# Side-chain swaps in a minibinder against a tail assembly chaperone

The starting design was a 68-residue minibinder that laid its second helix across a largely helical face of its target, a tail assembly chaperone. All structures and binding outcomes described here were computed, and none was measured.

Target sequence: MKLSDFYFTEKHQEGTTMPIPLPNGKDSGEWLRVVGPDCDAAVKAGRAYTRAVYALKDSLSELDEQCKEKGDWTMYNNEYTWAVEKLNHQMAKEIVIGWSFDDPFTLESLENLLRQYRGLSELILAHHTKSKELLLEK

Starting binder: SEERRERDRRIAEESQRLLDVFVAAYADWMQAIADGDGEAEARRHFAYHQAFEQFVVHGNEARDILAQ

Backbone model:
């Protein structure tokens, strides 16, 4: 093995390819470039996401108590879901560094894609979380 | 040490459990959409995001622990 085979932070910064599925699950032929979990940008993004999740749950604690008194968590569930979707979009914008489309990659164009393709940000974050194993395998 | 190896194993097992929960929640949510069941869709959408958030947060916190 060469010394550079152990440059794991650098490999995480280069990232891995995530295929973009069509809504029916088939491969679209397009991809996103997603950094691995152990580069500086990813560590910062992950800590920010975790902090925001805890802050969100704190901010909803009164609503949770109100729902508990009613025995109905519909309002809590809706507020939580909406807020977490926003957090997922934010983290996705911090860990995606490129794509296969002919259009120039920008955070604004990525944001528009995430708004149009509900669920994509969660796929991105799942790929990111699992990509440490992919980077070890090469 | 044996304590460190046991800690790392518990972290990996929890990560796998959370991933399994997230994958199942996604499938349940997609099934509600396919069935046209709007009430189930809303509940399963919430469960999906809750499971997903737990999976990501665990991964982030575990990474910080394992790096020490």
């Amino acid at each position: 093995m060469k010394l550079s085979d152990f440059y794991f932070t650098e490999k995480h910064q280069e990232g891995t390819t995530m295929p973009i599925p069509l809504p029916n699950g088939k491969d679209s032929g397009e991809w996103l470039r997603v950094v691995g979990p152990d580069c500086d940008a990813a560590v910062k993004a992950g800590r920010a996401y975790t902090r925001a999740v805890y802050a969100l749950k704190d901010s909803l604690s009164e609503l949770d108590e109100q729902c508990k008194e009613k025995g109905d968590w519909t309002m809590y569930n809706n507020e939580y879901t909406w807020a977490v979707e926003k957090l997922n979009h934010q983290m996705a914008k911090e860990i995606v560094i490129g794509w296969s489309f002919d259009d120039p990659f920008t955070l604004e164009s990525l944001e528009n894609l995430l708004r149009q393709y509900r669920g994509l940000s969660e796929l991105i974050l799942a790929h990111h979380t699992k990509s440490k194993e992919l980077l070890l395998e090469k | 040490s044996e304590e460190r190896r046991e800690r790392d194993r518990r972290i990996a097992e929890e990560s796998q459990r959370l991933l399994d929960v997230f994958v199942a929640a996604y499938a349940d949510w997609m099934q509600a959409i396919a069935d046209g069941d709007g009430e189930a869709e809303a509940r399963r959408h919430f469960a999906y995001h809750q499971a997903f958030e737990q999976f990501v947060v665990h991964g982030n916190e575990a990474r910080d622990i394992l790096a020490q």

Residues belong to the binder unless marked as the target's. At the centre of the interface, F52, F55 and V56 covered a mostly nonpolar patch that included target M91, L125 and A126. On one side, H45, Y48 and H49 met the acidic target residues E85 and E122; on the other, D64 formed a salt bridge with target R47. Each variant was built on the parent sequence, meaning the best design up to that point.

## Variant 1

The swaps were H to K at position 49, E to D at position 53 and V to M at position 57. H49 had touched target V84, E85 and E122; E53, target V53, K57 and Y80; and V57, target Y49, T50 and V53. Compared with the parent sequence, this variant showed little change in predicted affinity and was set aside.

K49 added a salt bridge to target E122, the shorter D53 lost target V53, and M57 traded target Y49 for Y54. Gains and losses may have cancelled.

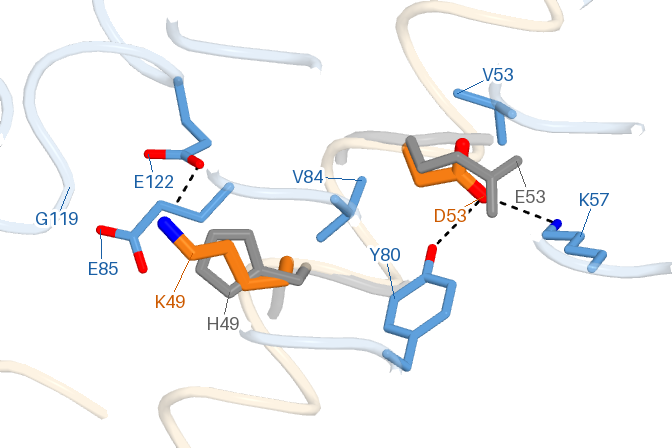
H to K at position 49 and E to D at position 53, with old side chains gray, new ones orange and target residues, including K57 and E122, blue. Only one of the repeated predictions is pictured each time, with dashes for its possible hydrogen bonds; some don't hold up in repeat predictions, and the text doesn't count them.

## Variant 2

E to M at position 53 replaced a salt bridge to target K57 and a hydrogen bond to target Y80. Here the swap kept predicted binding steady and was not retained. Methionine still rested against target V53, and F22 gained contacts, so the polar links seemed dispensable or easily compensated.

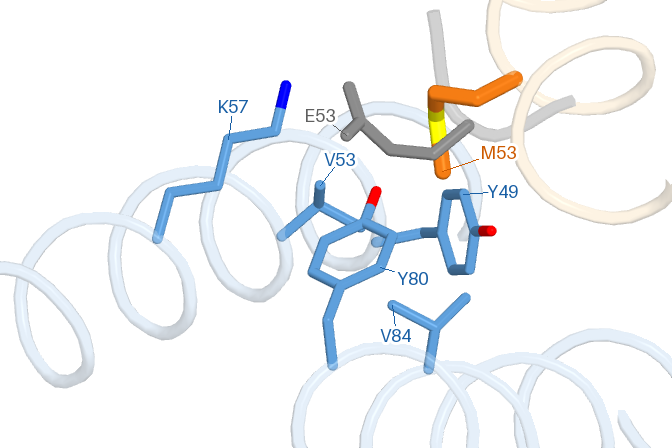
E to M at position 53, near target V53, K57 and Y80.

## Variant 3

Q to R at position 50 changed a residue lying against target Y80. Our model estimated that binding hardly changed, and the parent sequence stood. Arginine met the same ring, apparently finding no partner for its charge.

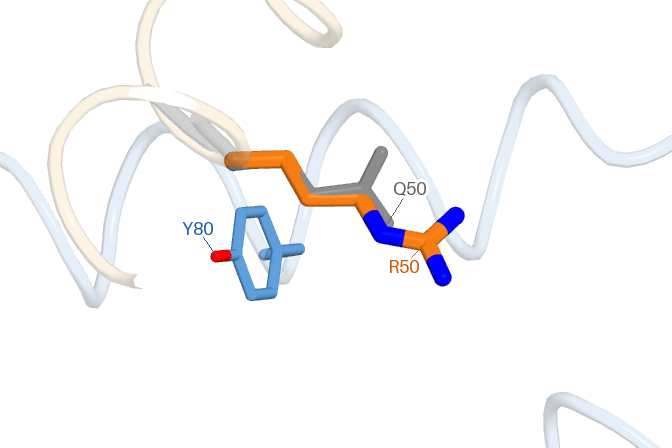
Q to R at position 50, beside target Y80.

## Variant 4

F to Y at position 52 came with R to I at position 63. F52 had nestled among target N88, E122, L125 and A126, while R63 touched target V43. Relative to the parent sequence, the variant lost predicted affinity and was dropped. It could not be placed reliably on the target. Burying a hydroxyl at position 52 may have been costly, but that swap was not isolated.

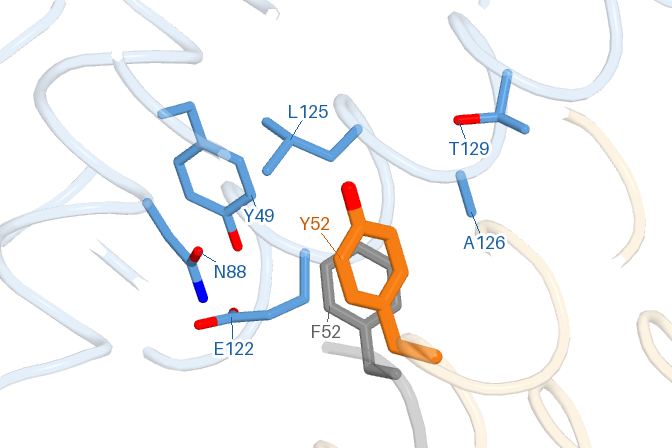
F to Y at position 52, with target N88, E122, L125 and A126.

## Variant 5

F to Y at position 52 returned at that central site, alongside F to P at position 46 and Q to R at position 50. F46 had contacted target Y76, N77 and Y80, sharing the last with Q50. Here the swaps lowered predicted binding and were discarded. No dependable bound structure emerged. Tyrosine was again a suspect, as was proline, which lacks the backbone NH that helical hydrogen bonding needs.

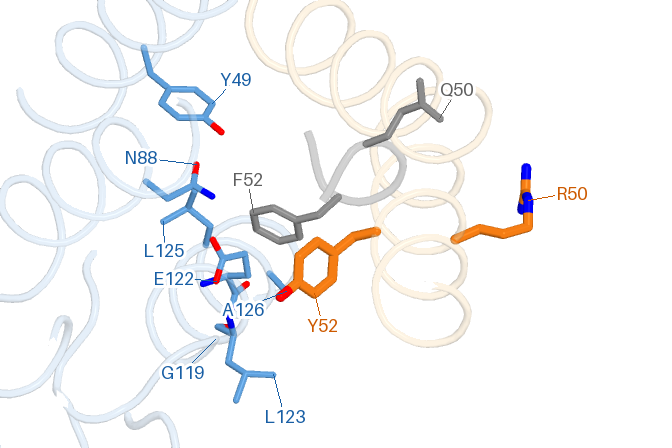
F to Y at position 52 and Q to R at position 50, with target N88, E122 and L125.

## Variant 6

F to L at position 46 and H to M at position 49 altered residues facing target Y76, N77 and Y80, and target V84, E85 and E122, respectively. Our model estimated no real change in binding, and neither was kept. Only the contact with target Y76 disappeared, suggesting that nonaromatic side chains could do much the same work.

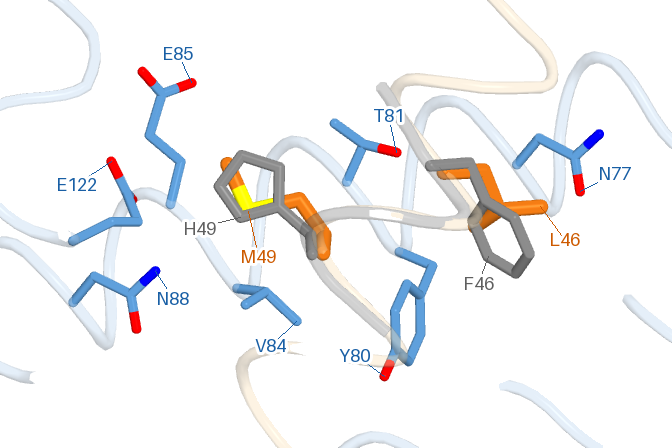
H to M at position 49 and F to L at position 46, near target Y80, V84 and E85.

## Variant 7

The swaps were L to G at position 19, F to L at position 52 and E to F at position 53. L19 had touched target K130, F52 the central patch, and E53 target V53, K57 and Y80. The variant showed about the same predicted affinity as the parent sequence, which stayed in place.

G19 made no lasting contact, L52 lost only target N88, and F53 lay against target V53, Y54 and K57. New packing by F22 and Y26 on target L123 may have offset the losses.

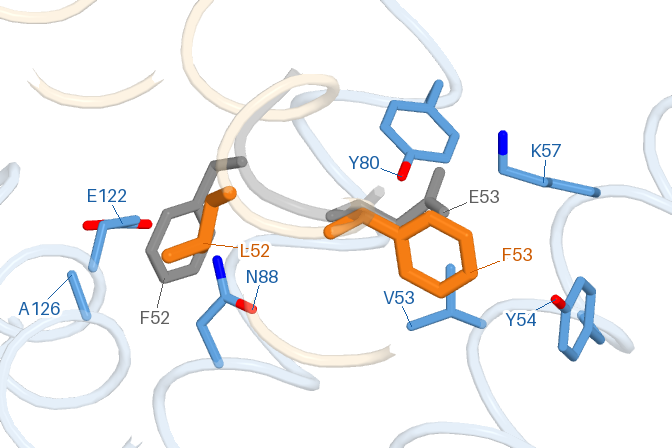
F to L at position 52 and E to F at position 53, near target V53, K57 and A126.

## Variant 8

E to D at position 53 shortened the partner of target K57, and F to D at position 55 removed a ring from target A126 and T129. Here the pair lowered predicted binding and was dropped. The binding geometry was uncertain. Since D53 had been tolerated in variant 1, the likelier cause was a charge replacing nonpolar packing at position 55.

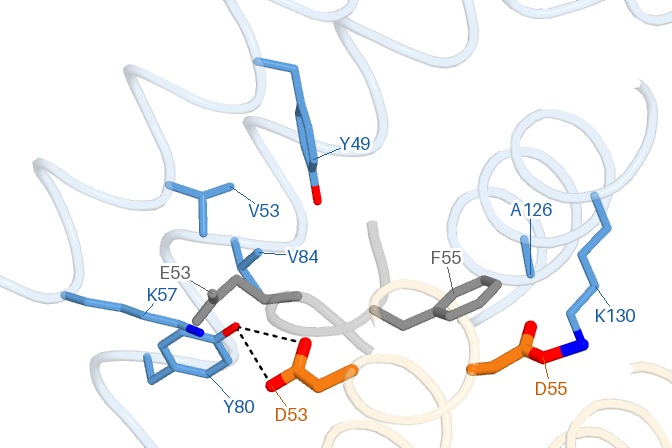
E to D at position 53 and F to D at position 55, with target K57, Y80 and A126.

## Variant 9

This variant combined H to L at position 49, F to Y at position 55 and G to E at position 59. H49 had met target V84, E85 and E122, F55 had met target A126 and T129, and G59 had no stable partner. Our model estimated that the swaps greatly boosted binding, and this became the parent sequence.

L49 additionally reached target T81, while Y55 and E59 both leaned on target T129. Elsewhere, E41 and H45 formed polar links to target R118, and Y48 hydrogen-bonded to target E122. Replacing a flexible glycine may also have steadied the helix, though the credit belonged to the set.

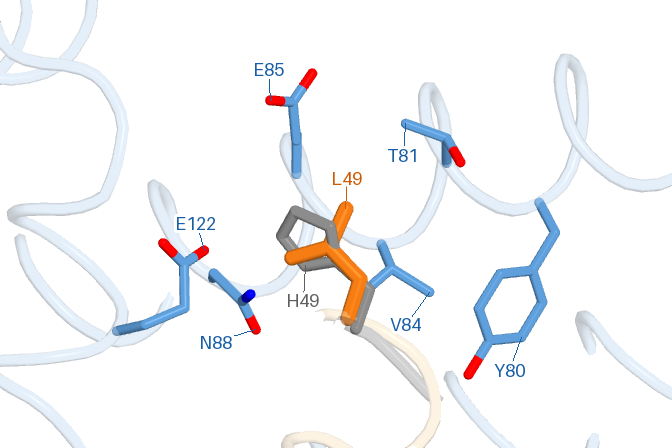
H to L at position 49, among target T81, V84, E85 and E122.

## Variant 10

E to Y at position 53 replaced the residue touching target V53, K57 and Y80. Against the new parent sequence, predicted affinity was essentially unchanged, and the swap was left behind. Tyrosine found no steady partner while F22 gained packing, again suggesting that position 53 was not essential.

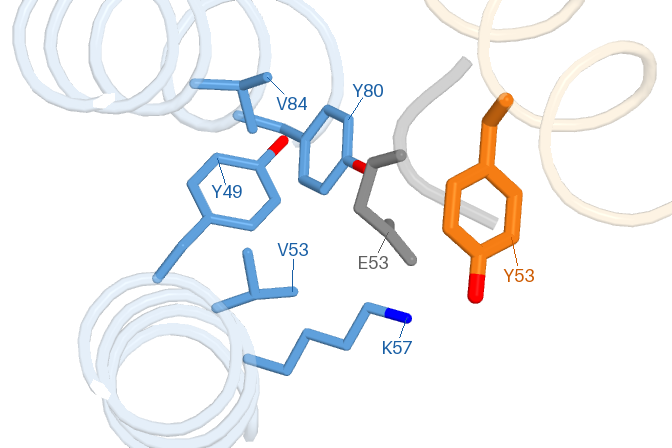
E to Y at position 53, with target V53, K57 and Y80.

## Variant 11

F to D at position 46 and Y to R at position 48 removed rings from target Y76, N77 and Y80 and from target E122, respectively. Here the swaps sharply lowered predicted binding and were discarded. No reliable placement was available to explain why. Charged groups are costly to strip of water, and either could have suited its packing site poorly.

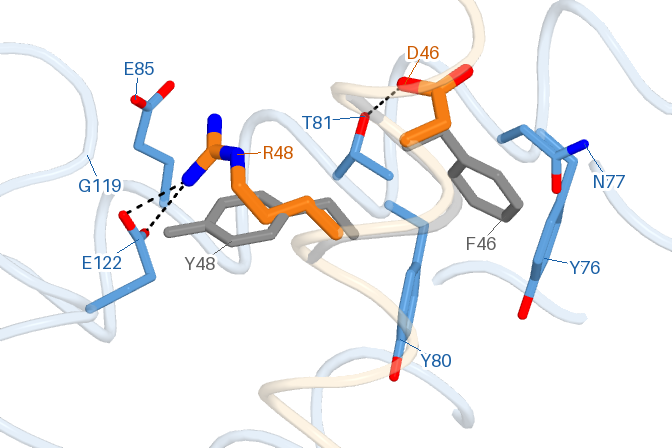
F to D at position 46 and Y to R at position 48, with target Y76, Y80 and E122.

## Variant 12

L to Y at position 19 accompanied Y to M at position 48. L19 had only grazed target K130, whereas Y48 had packed against and hydrogen-bonded to target E122. Our model estimated a large boost in binding, and both swaps entered the parent sequence.

Y19 rested on target K130, and M48 stayed against target E122 without the hydrogen bond. F22 and Y26 engaged target E122 and G119, respectively. Together, the larger ring and flexible methionine may have seated the first helix better.

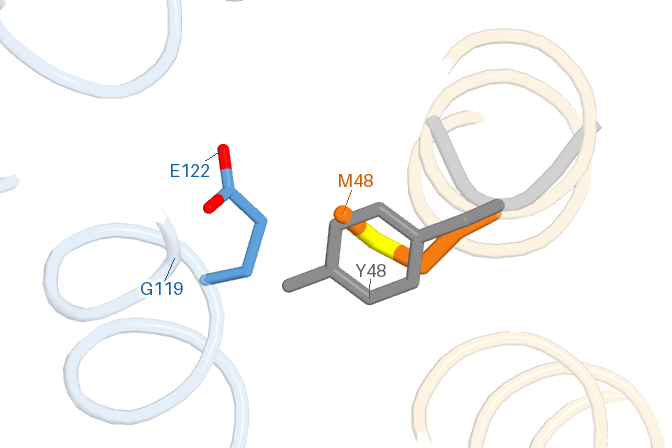
Y to M at position 48, beside target G119 and E122.

## Variant 13

F to I at position 52 changed the ring lying among target N88, E122, L125 and A126. Compared with the parent sequence, this variant gained predicted affinity and was carried forward.

Isoleucine lost target N88 but kept the others. Q16 and Y55 gained hydrogen bonds to target K130, and F22 reached target L123. A compact side chain perhaps let its neighbours settle closer. Shape may also have mattered, since leucine brought no gain in variant 7, albeit among other swaps.

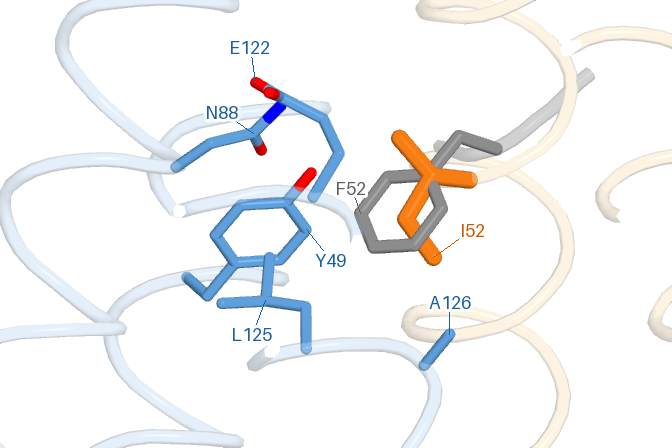
F to I at position 52, near target E122, L125 and A126.

## Variant 14

F to I at position 46 removed the ring against target N77 and Y80. Here the swap kept predicted binding steady and was not adopted. Isoleucine touched only target N77, implying that aromatic packing here added little.

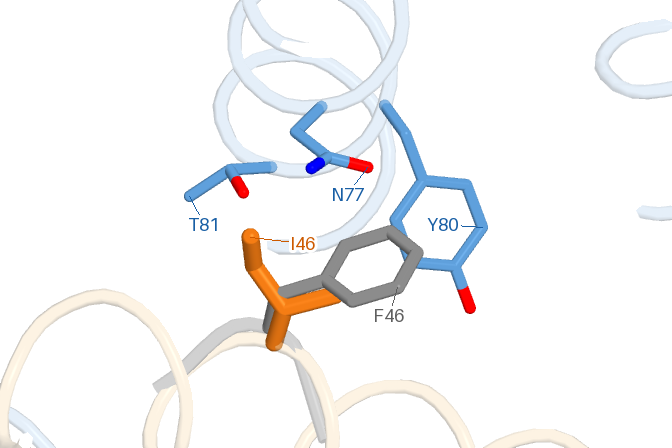
F to I at position 46, near target N77, Y80 and T81.

## Variant 15

E to D at position 41 shortened the salt-bridge partner of target R118. Our model estimated that binding barely changed, so E41 stayed. Aspartate preserved the bridge, suggesting that either length could reach.

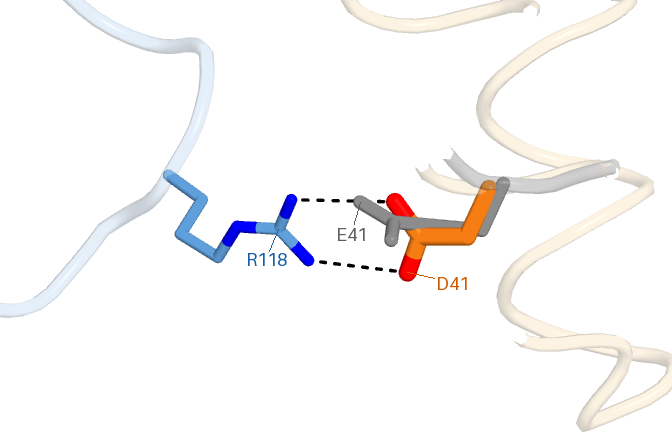
E to D at position 41, beside target R118.

## Variant 16

Y to N at position 19 came with L to K at position 49. Y19 had lain on target K130, and L49 on target T81, V84, E85 and E122. Predicted affinity was similar to that of the parent sequence, which was retained. N19 merely brushed its partner, but K49 kept the packing and formed salt bridges with target E85 and E122, possibly compensating.

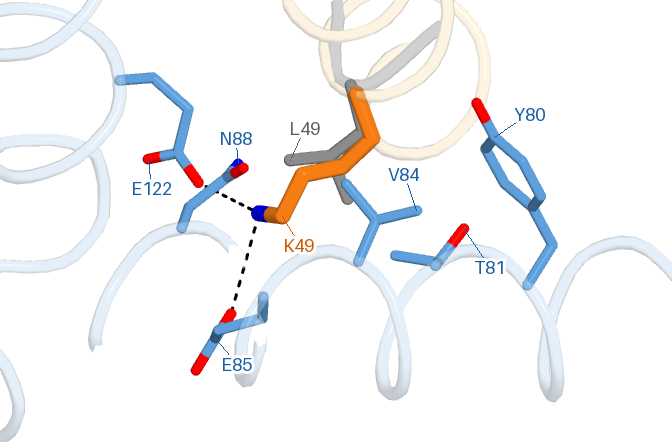
L to K at position 49, among target V84, E85 and E122.

## Variant 17

Y to F at position 55 removed the hydroxyl bonded to the backbone of target K130. Here predicted binding held steady, and Y55 stayed. Phenylalanine still covered target T129, so the ring probably mattered more than its hydroxyl.

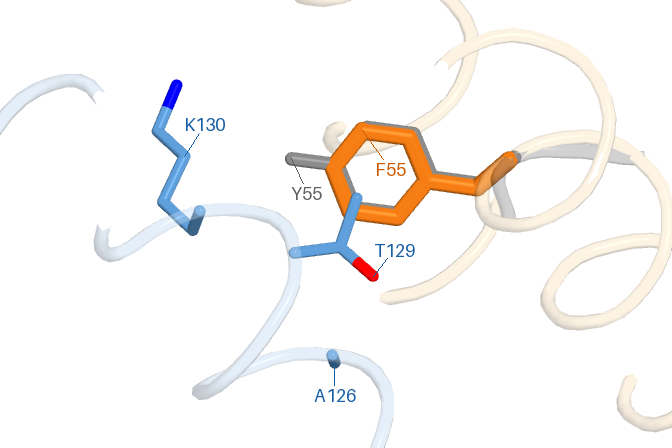
Y to F at position 55, near target A126, T129 and K130.

## Variant 18

The swaps were E to L at position 59 and N to T at position 60. E59 had touched target T129, and N60 had hydrogen-bonded to target T50 and the backbone of target G46. Our model estimated no appreciable change in binding, and neither was kept. T60 preserved those bonds, and L59 also reached target P37 and K132, but the added contacts brought no evident benefit.

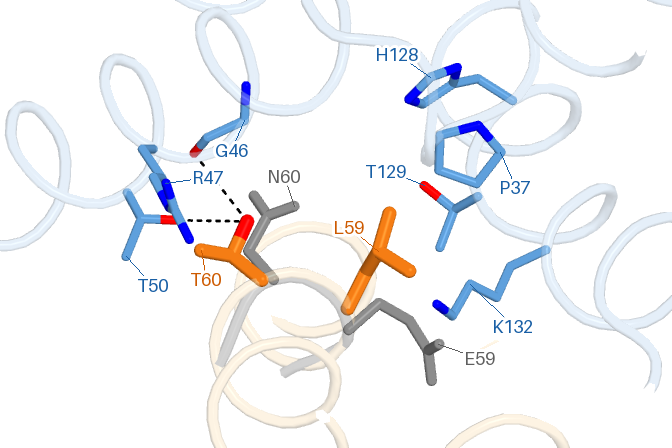
N to T at position 60 and E to L at position 59, near target P37, G46, T50 and T129.

## What the predictions favored

The best design was variant 13, predicted to bind far better than the start. It carried Y19, M48, L49, I52, Y55 and E59.

Final binder: SEERRERDRRIAEESQRLYDVFVAAYADWMQAIADGDGEAEARRHFAMLQAIEQYVVHENEARDILAQ

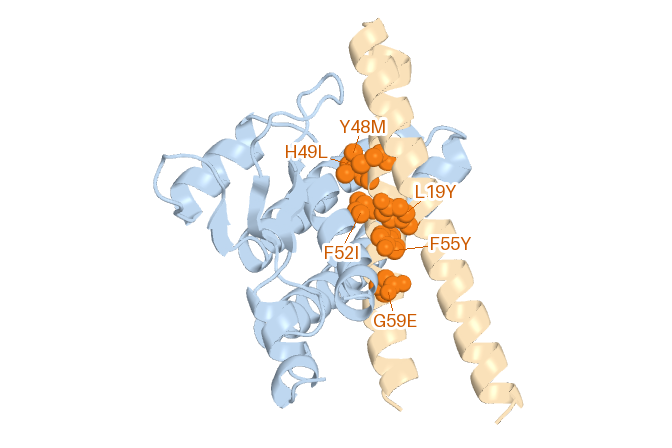
The final complex, with the target pale blue, the binder pale orange and side chains that differ from the start as orange spheres.

The predictions favored a nonpolar centre on the second helix: isoleucine at position 52 against target L125 and A126, and an aromatic ring at position 55 over target T129, beside the unvaried V56. Tyrosine at position 19 with methionine at position 48 was favored as a pair, as was the set L49, Y55 and E59. Around this centre, position 46 accepted several hydrophobic residues, position 49 accepted leucine, methionine or lysine, and position 41 accepted either acid opposite target R118. Position 53 was broadly tolerant.

The swaps to avoid were tyrosine at position 52, aspartate at position 55, proline or aspartate at position 46, arginine at position 48 and possibly isoleucine at position 63. Each appeared only alongside other swaps, so its individual cost remained an inference.